Minibinder variants against an IPT/TIG domain-containing protein

The binder covered the exposed edge of a β-sheet on the target, a small loop beside it and a neighbouring patch rich in proline and isoleucine. The target was an IPT/TIG domain-containing protein from Microvirga subterranea, and the binder had 67 residues. All structures and binding effects described here were model predictions, and experiments might show something different.

Target sequence: MSTKPSKMPAVTPTDVADATLGVDSRLVIHRGYFGGPFSSGSFTIDIGYPFSGHLVQLIPIPAAGKSCVVKQVSSEPATGNTQVAVTYNIQNASDLAQIAYTLFVTA

Starting binder sequence: GKIELRFIGSSPPVRKGDRVYKLSIYRVENDYVVGNSVTRLDKKDRPLFVEMRFKRVNREELLKILQ

The two are predicted to dock like this:
């Protein structure tokens, strides 16, 4: 189970929606939250099956009474296209409570 | 997790040939998260990054922002 690189925190989506887009692909939507640590500037989303295309959207959730500035830098397939590695920059990691993510994949 | 994110805001329209710019409002517990995202493009219209600026406010602060 714990075979992922130790340098990149990993999450598993908590909500999944699925739709068939025709004979060639279907769209699957994965949602979840990453709770930190935020200082490393990266995390992986492990969906457990291979995908062909993907898109990640992030919604940074500030800590109570705070503001945050987050820059999404990249999202790349990893581990045989079963995970997405997300890289981001944050101005002040202590301003974040969570990062909500939506991962769209075609499979 | 106890934090639930509920979208309650609106996005501005995307202009032709423009970077995506959204105004978003989400309810989080008894607070609101208000922010914008901007996609920066390179000269070949490929995304370089998405920058997100958000703050967490109470209802009174939200109402001031929206007036």
């Amino acid at each position: 189970m714990s075979t992922k690189p130790s340098k990149m925190p990993a999450v598993t989506p908590t909500d999944v929606a699925d739709a068939t887009l025709g004979v060639d692909s279907r769209l699957v939507i994965h949602r979840g939250y990453f709770g930190g640590p935020f200082s490393s500037g990266s995390f992986t989303i492990d969906i457990g099956y291979p995908f062909s295309g993907h898109l990640v959207q992030l919604i940074p959730i500030p800590a109570a009474g705070k503001s945050c500035v987050v820059k999404q830098v990249s999202s790349e397939p990893a581990t045989g296209n079963t995970q997405v590695a997300v890289t981001y920059n944050i101005q002040n990691a202590s301003d974040l409570a969570q990062i909500a993510y939506t991962l769209f994949v075609t499979a | 997790g106890k934090i639930e994110l509920r979208f309650i805001g609106s996005s501005p329209p995307v202009r032709k040939g423009d970077r995506v710019y959204k105004l978003s409002i989400y309810r989080v517990e008894n607070d609101y998260v208000v922010g914008n995202s901007v996609t920066r493009l390179d000269k070949k219209d490929r995304p370089l990054f998405v920058e997100m600026r958000f703050k967490r406010v109470n209802r009174e602060e939200l109402l001031k922002i929206l007036q």

In the starting model, the binder's fifth strand ran alongside the target's edge strand. Binder V50, M52, F54 and R56 made backbone hydrogen bonds with target Q72, V70, C68 and K66, respectively. Binder L5, Y26, V28 and V33 lay over the patch formed by target I59, I61 and P62. This design was the current lead at the outset, and each variant was built on and compared with the lead of the time. All edits were in the binder.

Variant 1. I3F+L48Y+M52L came out far behind in the prediction. Binder I3 had rested against target Q98, L48 had grazed target V73, and M52 had lain among target L58, P60, V70 and Q72. Branched leucine may have fitted that site less well than flexible methionine, but the variant had no reliable placement on the target, so its contacts could not be read.

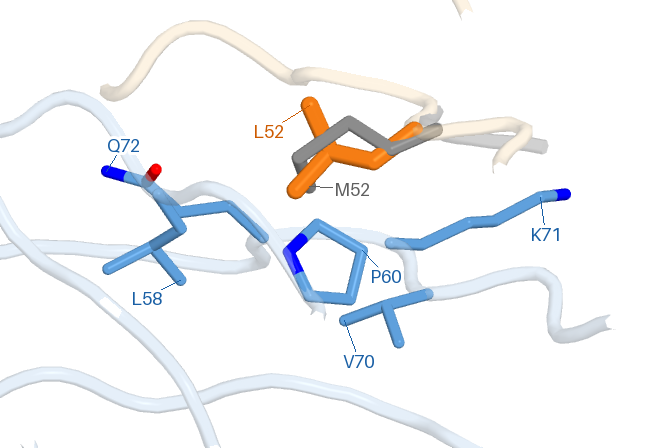
M52L near target L58, P60, V70 and Q72, with the old side chain gray, the new one orange and target residues blue. These views use one predicted model apiece and draw its polar contacts as dashes; the text counts only contacts that most of the models share.

Variant 2. Y26F+K55Y+R56L gave a large predicted loss. Binder Y26 had touched target I59, and K55 target S67. Binder R56 had reached along target P62 and A64 and hydrogen-bonded to the backbone of P62, which a leucine side chain cannot do. That was one possible cause, though the model could not settle on a bound arrangement.

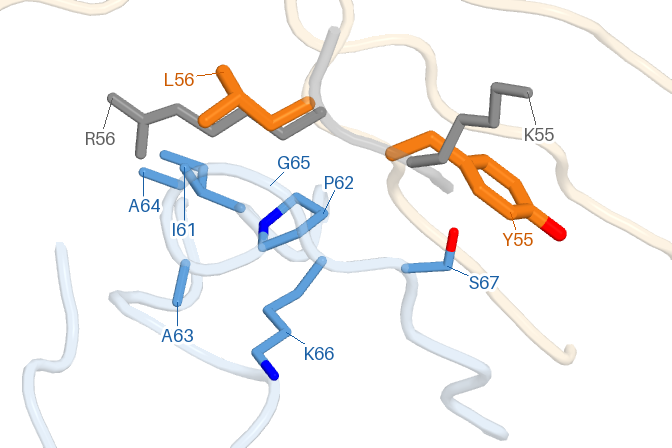
R56L and K55Y near target P62, A64, K66 and S67, with the variant laid onto the earlier pose.

Variant 3. With I3F+L5M+R56L, the design fell far behind in the prediction. The edits altered binder I3 at target Q98 and binder L5 over target I59 and I61, and again removed the arginine's hydrogen-bonding group. No dependable complex emerged to separate their effects.

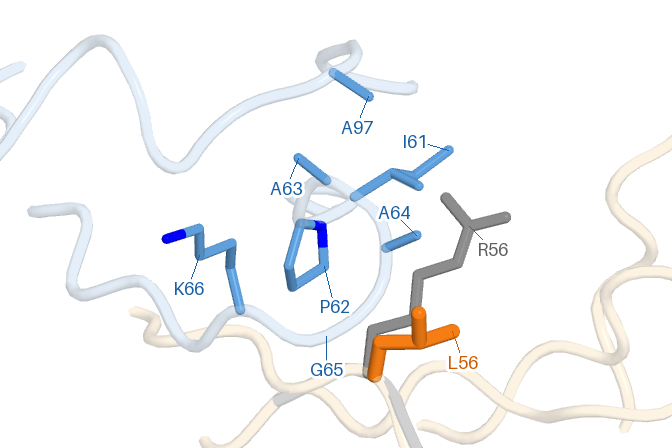
R56L near target P62, A64 and K66, with the variant laid onto the earlier pose.

Variant 4. V28I+R53Q+R56Y produced a predicted loss. Binder V28, against target I61, grew by a carbon, and R53, against target V69, gave up its charge. Tyrosine put a rigid ring where R56 had reached the backbone of target P62. The new contacts were unknown because the binder's position was uncertain.

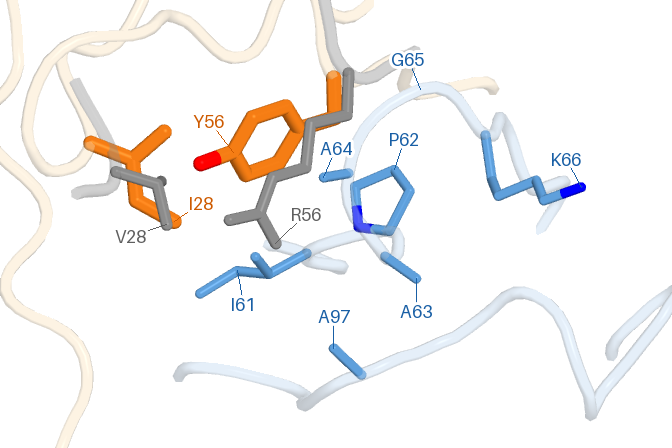
R56Y and V28I near target I61, P62, A64 and K66.

Variant 5. I3R+V38I+M52H came out far ahead in the prediction and became the current lead. Binder H52 kept methionine's contact with target P60 and its backbone pairing with V70. It gave up the other nonpolar contacts but hydrogen-bonded to the backbone of target L58. Binder R3 only brushed target Y33 and Q98, and position 38 had no lasting target contact before or after. Histidine was the likeliest source of the gain, since a compact polar ring can satisfy an exposed backbone group, but it was not tested alone.

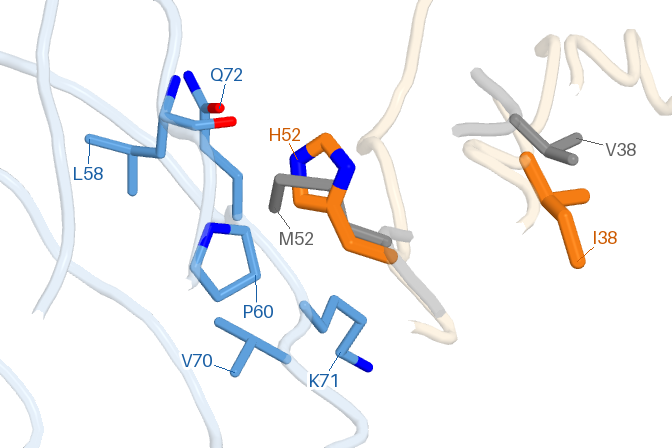
M52H and V38I, shown with target L58, P60, V70 and Q72.

Variant 6. For E4Q+H52Y+R56K, the predicted loss was large. Binder position 4 still just skimmed target Y33. Binder Y52 kept a hydrogen bond to the backbone of target L58, leaned on that residue and added a bond to target Q72. Binder K56, however, lost arginine's bond to target P62 and its contact with A64. This suggested that positive charge alone was not enough at 56, although the bulkier ring at 52 could also have carried a cost.

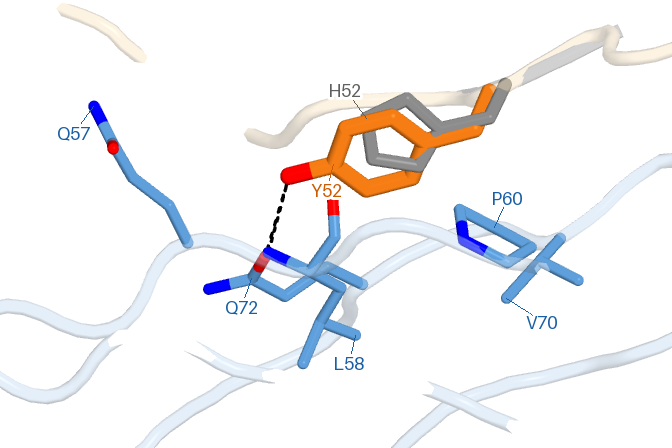
H52Y near target L58, P60, V70 and Q72.

Variant 7. L5I+F49L+R56Y came out behind in the prediction. Binder I5 stayed on target I59 and I61 and reached A100, but lost the contact and backbone hydrogen bond that L5 made with target Y33 in the lead. Binder L49 met target K71 as phenylalanine had. Binder Y56 covered target P62, A63 and A64 without bonding to the P62 backbone. Elsewhere, binder V33 replaced V28 against target I61, and binder R3 and V50 gained contacts with target Q98 and Q72. These additions apparently did not offset what was lost.

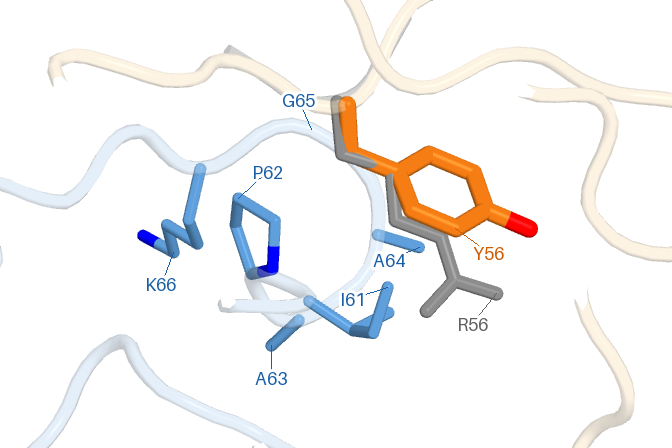
R56Y near target P62, A63, A64 and K66.

Variant 8. A large predicted loss followed R3V+E51T+K55N. Binder R3 had been only loosely engaged, whereas E51 had lain against target V69 and K71, and K55 against target S67. Threonine shortened the reach at 51 and removed a negative charge beside the target's lysine, which may have mattered. The model found no convincing way to dock this variant.

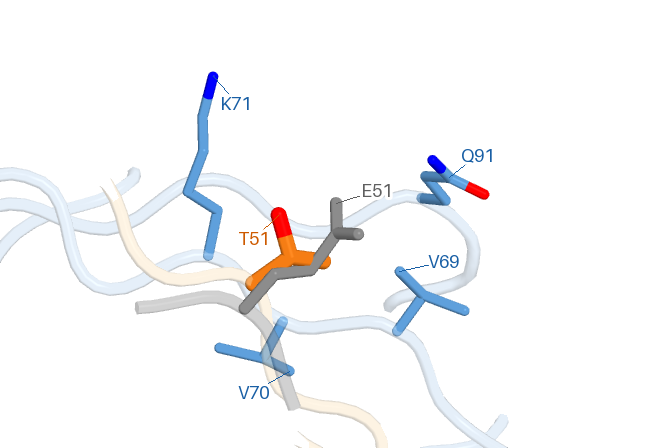
E51T near target V69 and K71, with the variant laid onto the earlier pose.

Variant 9. V33W+H52W+R56I ended far behind in the prediction. Tryptophans replaced binder V33, which had touched target P62, and H52, which had sat against target P60. Isoleucine removed the polar tip at 56. Crowding and lost hydrogen bonds were both plausible, but there was no trustworthy complex in which to check.

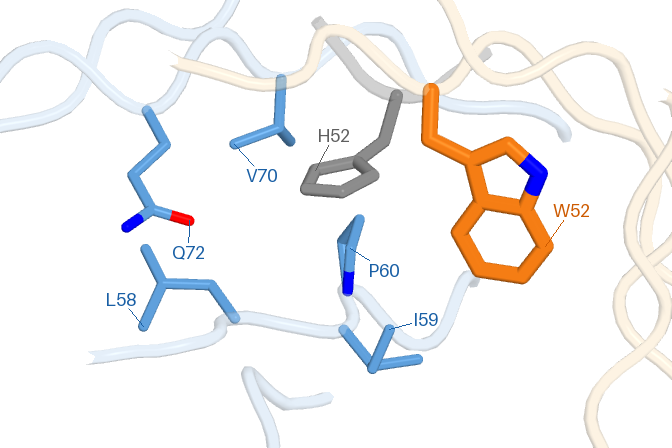
H52W near target L58, P60 and V70, with the variant laid onto the earlier pose.

Variant 10. Y26L+V33Y+H52M brought a large predicted loss, and the binder's placement became unreliable. The edits removed the binder ring lying on target I59 and introduced one beside target P62. Returning to methionine at 52 also gave up the side-chain bond to target L58. The result was consistent with a preference for histidine, though either other edit could have been responsible.

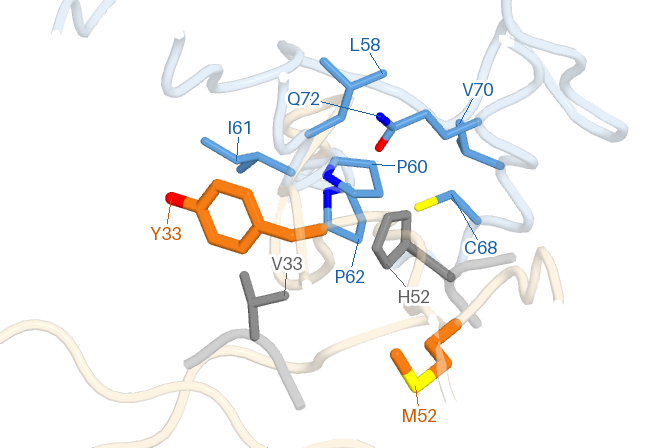
H52M and V33Y near target L58, P60, P62 and V70, with the variant laid onto the earlier pose.

Variant 11. E51A+R53S+R56L landed far behind in the prediction. Binder E51 and R53 had both rested on target V69, and alanine and serine offered much less side chain to cover it. Leucine again could not reproduce R56's bond to target P62. These explanations remained tentative, as no well-defined complex was obtained.

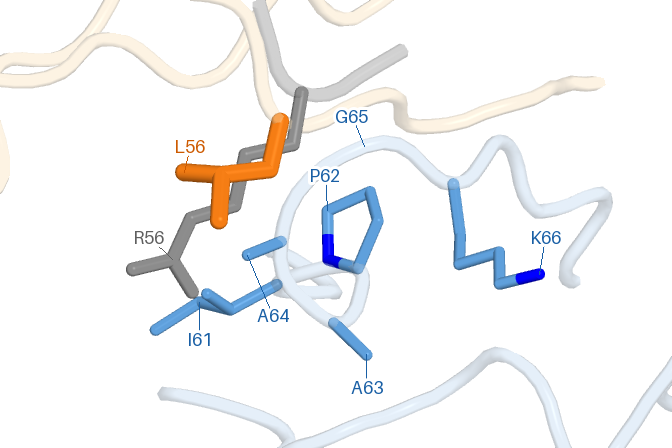
R56L near target P62, A63 and A64, with the variant laid onto the earlier pose.

Variant 12. L5V+F54A+R56K led to a large predicted loss. All the edits trimmed binder side chains: L5 over target Y33, I59 and I61, F54 across target P60 and P62, and R56 at the target's loop. Aromatic rings stack well against proline, so removing the phenylalanine may have been costly. The variant's position was too uncertain to confirm this.

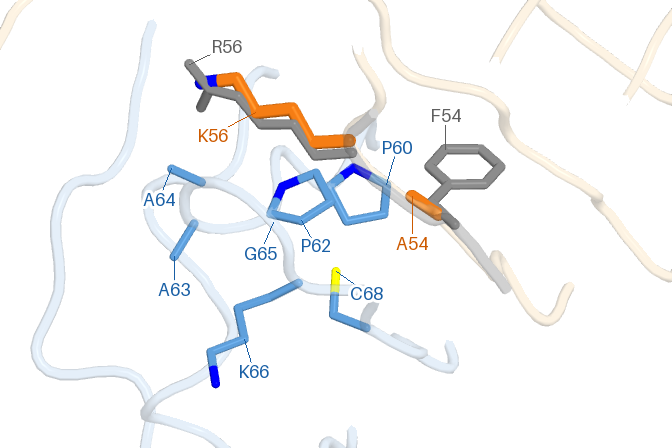
F54A and R56K near target P60, P62, A64 and C68.

Variant 13. The prediction put E51W+K55D+R56Y far behind. The binder lost its acidic residue beside target K71, reversed its charge beside target S67 and exchanged the arginine at target P62 for a ring. Without a credible bound structure, the loss could not be traced to any one of these.

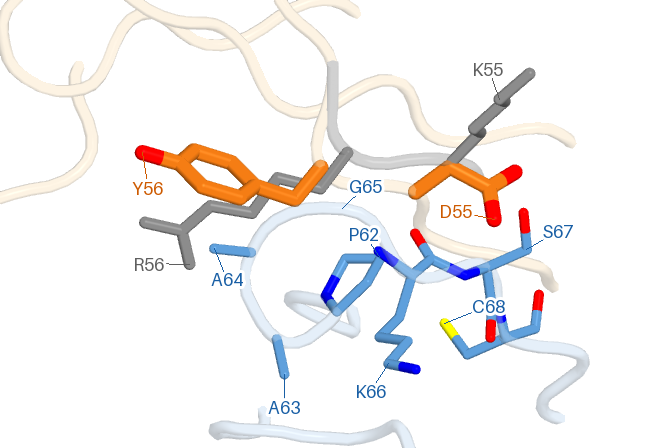
R56Y and K55D near target P62, A64, K66 and S67, with the variant laid onto the earlier pose.

Variant 14. R3I+N36D+F49Y gave a predicted gain and became the current lead, retaining I38 and H52. Where arginine had made only glancing contact, the restored binder I3 settled against target I61, A97 and Q98 and hydrogen-bonded to Q98 through its backbone. Binder G1 also bonded to Q98, while K2 bonded to target T14 and lay on target Y33. In exchange, binder L5 lost its bond to Y33 and its contact with I61. Binder Y49 still met target K71, and position 36 remained without steady target contact. Isoleucine probably anchored the binder's N-terminus on this largely nonpolar patch, although the edit was not isolated.

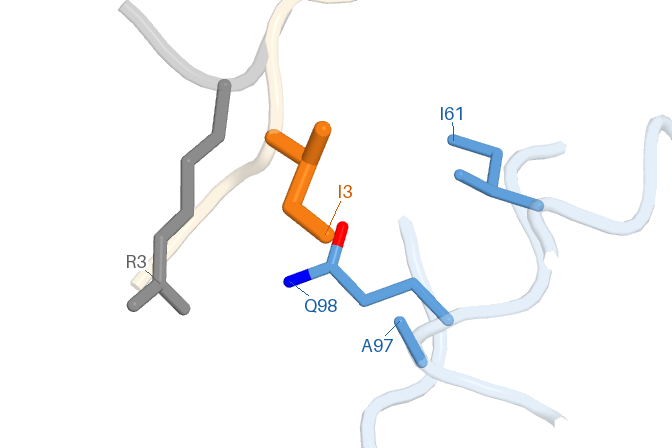
R3I near target I61, A97 and Q98.

Variant 15. G1W+L5I+Y49A fell behind in the prediction. Binder W1 only grazed target Y33 and Q98, losing glycine's backbone bond, while I5 added a contact with target I61. Binder A49 scarcely reached target K71, and binder R40 now sat close to that lysine. A looser N-terminus, an uncovered lysine and repulsion between like charges could each have contributed.

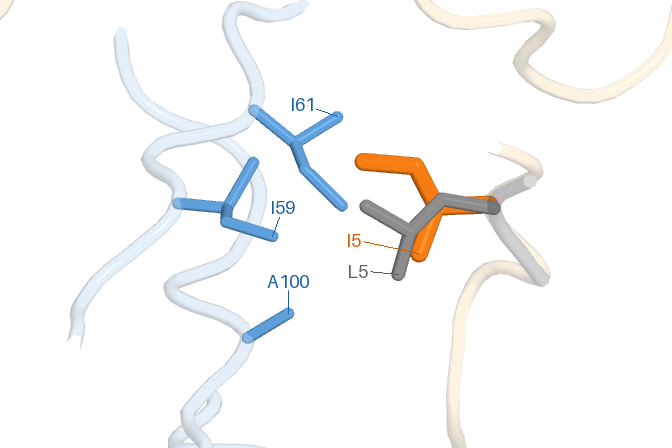
L5I near target I59, I61 and A100.

Variant 16. Y49S+R53F+R56W resulted in a large predicted loss. Binder S49 made only faint contact with target K71, while F53 stayed on target V69. Binder W56 spread over target I61 through A64 but lacked arginine's bond to the P62 backbone. Binder K2, I3 and E51 also lost their respective contacts with target T14, A97 and V69. Broader coverage of the loop did not appear to compensate.

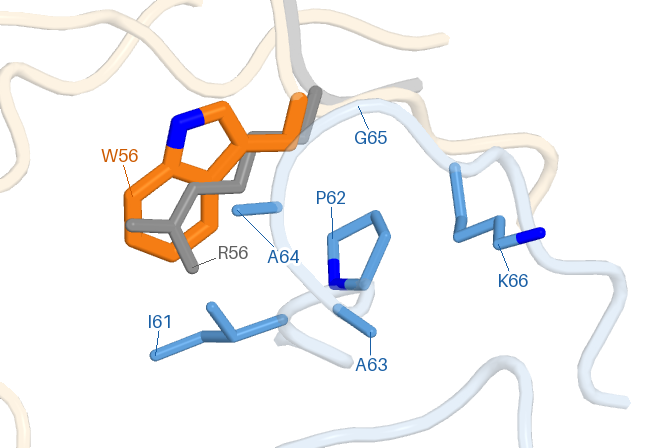
R56W near target I61, P62, A63 and A64, with the old binder laid onto the new pose.

Variant 17. K2E+I3V+H52T came out far behind in the prediction. Binder E2 bonded to target S6 instead of T14, and V3 slipped off target I61 and A97. Binder T52 kept its backbone pairing with target V70 but reached neither L58 nor P60. Nearby, binder Y49, V50 and E51 lost their holds on target K71, Q72 and V69, respectively. Although binder L5 gained contacts, the shorter side chains seemed to loosen both the N-terminus and the paired strand.

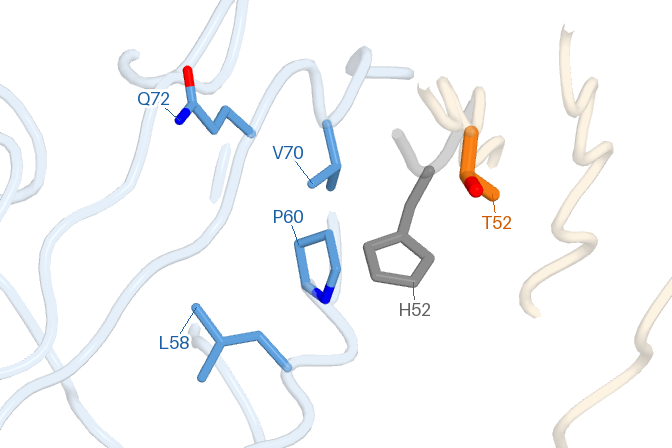
H52T near target L58, P60, V70 and Q72.

Variant 18. With I3T+V50A+F54I came a large predicted loss. Binder T3 only brushed target Y33 and Q98, and G1 and K2 lost their contacts, while L5 again engaged more of the target. Binder A50 no longer paired with target Q72, perhaps because alanine favors strands less than valine does. Binder I54 kept the contacts with target P60 and P62 and added one with C68, so the contacts pointed more toward positions 3 and 50.

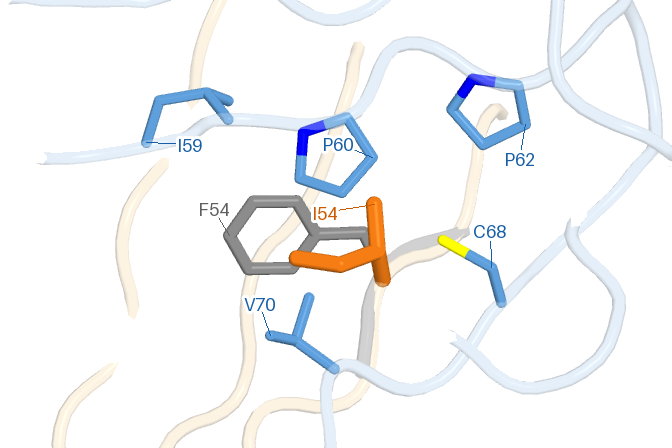
F54I near target P60, P62 and C68.

The best design overall was variant 14, which came out far ahead of the start in the prediction and had a confidently modelled interface. It differed from the start by N36D+V38I+F49Y+M52H, position 3 having returned to isoleucine.

Final binder sequence: GKIELRFIGSSPPVRKGDRVYKLSIYRVENDYVVGDSITRLDKKDRPLYVEHRFKRVNREELLKILQ

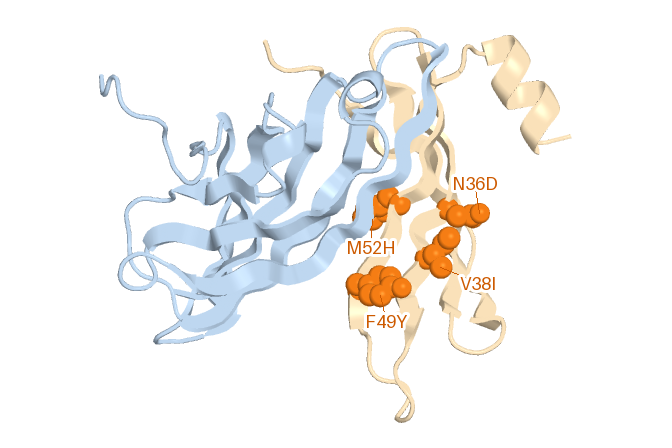
The whole final complex, with the target pale blue, the binder pale orange and side chains that differ from the start as orange spheres.

Because every variant combined edits, the preferences at single positions remained inferences. The predictions favored a binder strand paired with the target's edge from K66 to Q72, with side chains that also satisfied nearby backbone groups. That meant histidine at binder position 52, bonding to target L58, and arginine at 56, bonding to target P62. Every variant that replaced R56 came out behind, whether it carried lysine, an aliphatic residue or an aromatic one.

Around these anchors, the predictions favored valine at binder position 50, a sizeable hydrophobic residue at 54 over the target's prolines, an aromatic ring at 49 against target K71, and long side chains at 51 and 53 over target V69. At the N-terminus they favored G1, K2 and I3, with the isoleucine against target I61, A97 and Q98, while binder L5, Y26, V28 and V33 covered the adjoining nonpolar patch. The changes to avoid, as far as these models showed, were shrinking positions 3 and 49 to small residues, cutting back the side chains along the paired strand, and trading the hydrogen bonds at 52 and 56 for hydrophobic bulk.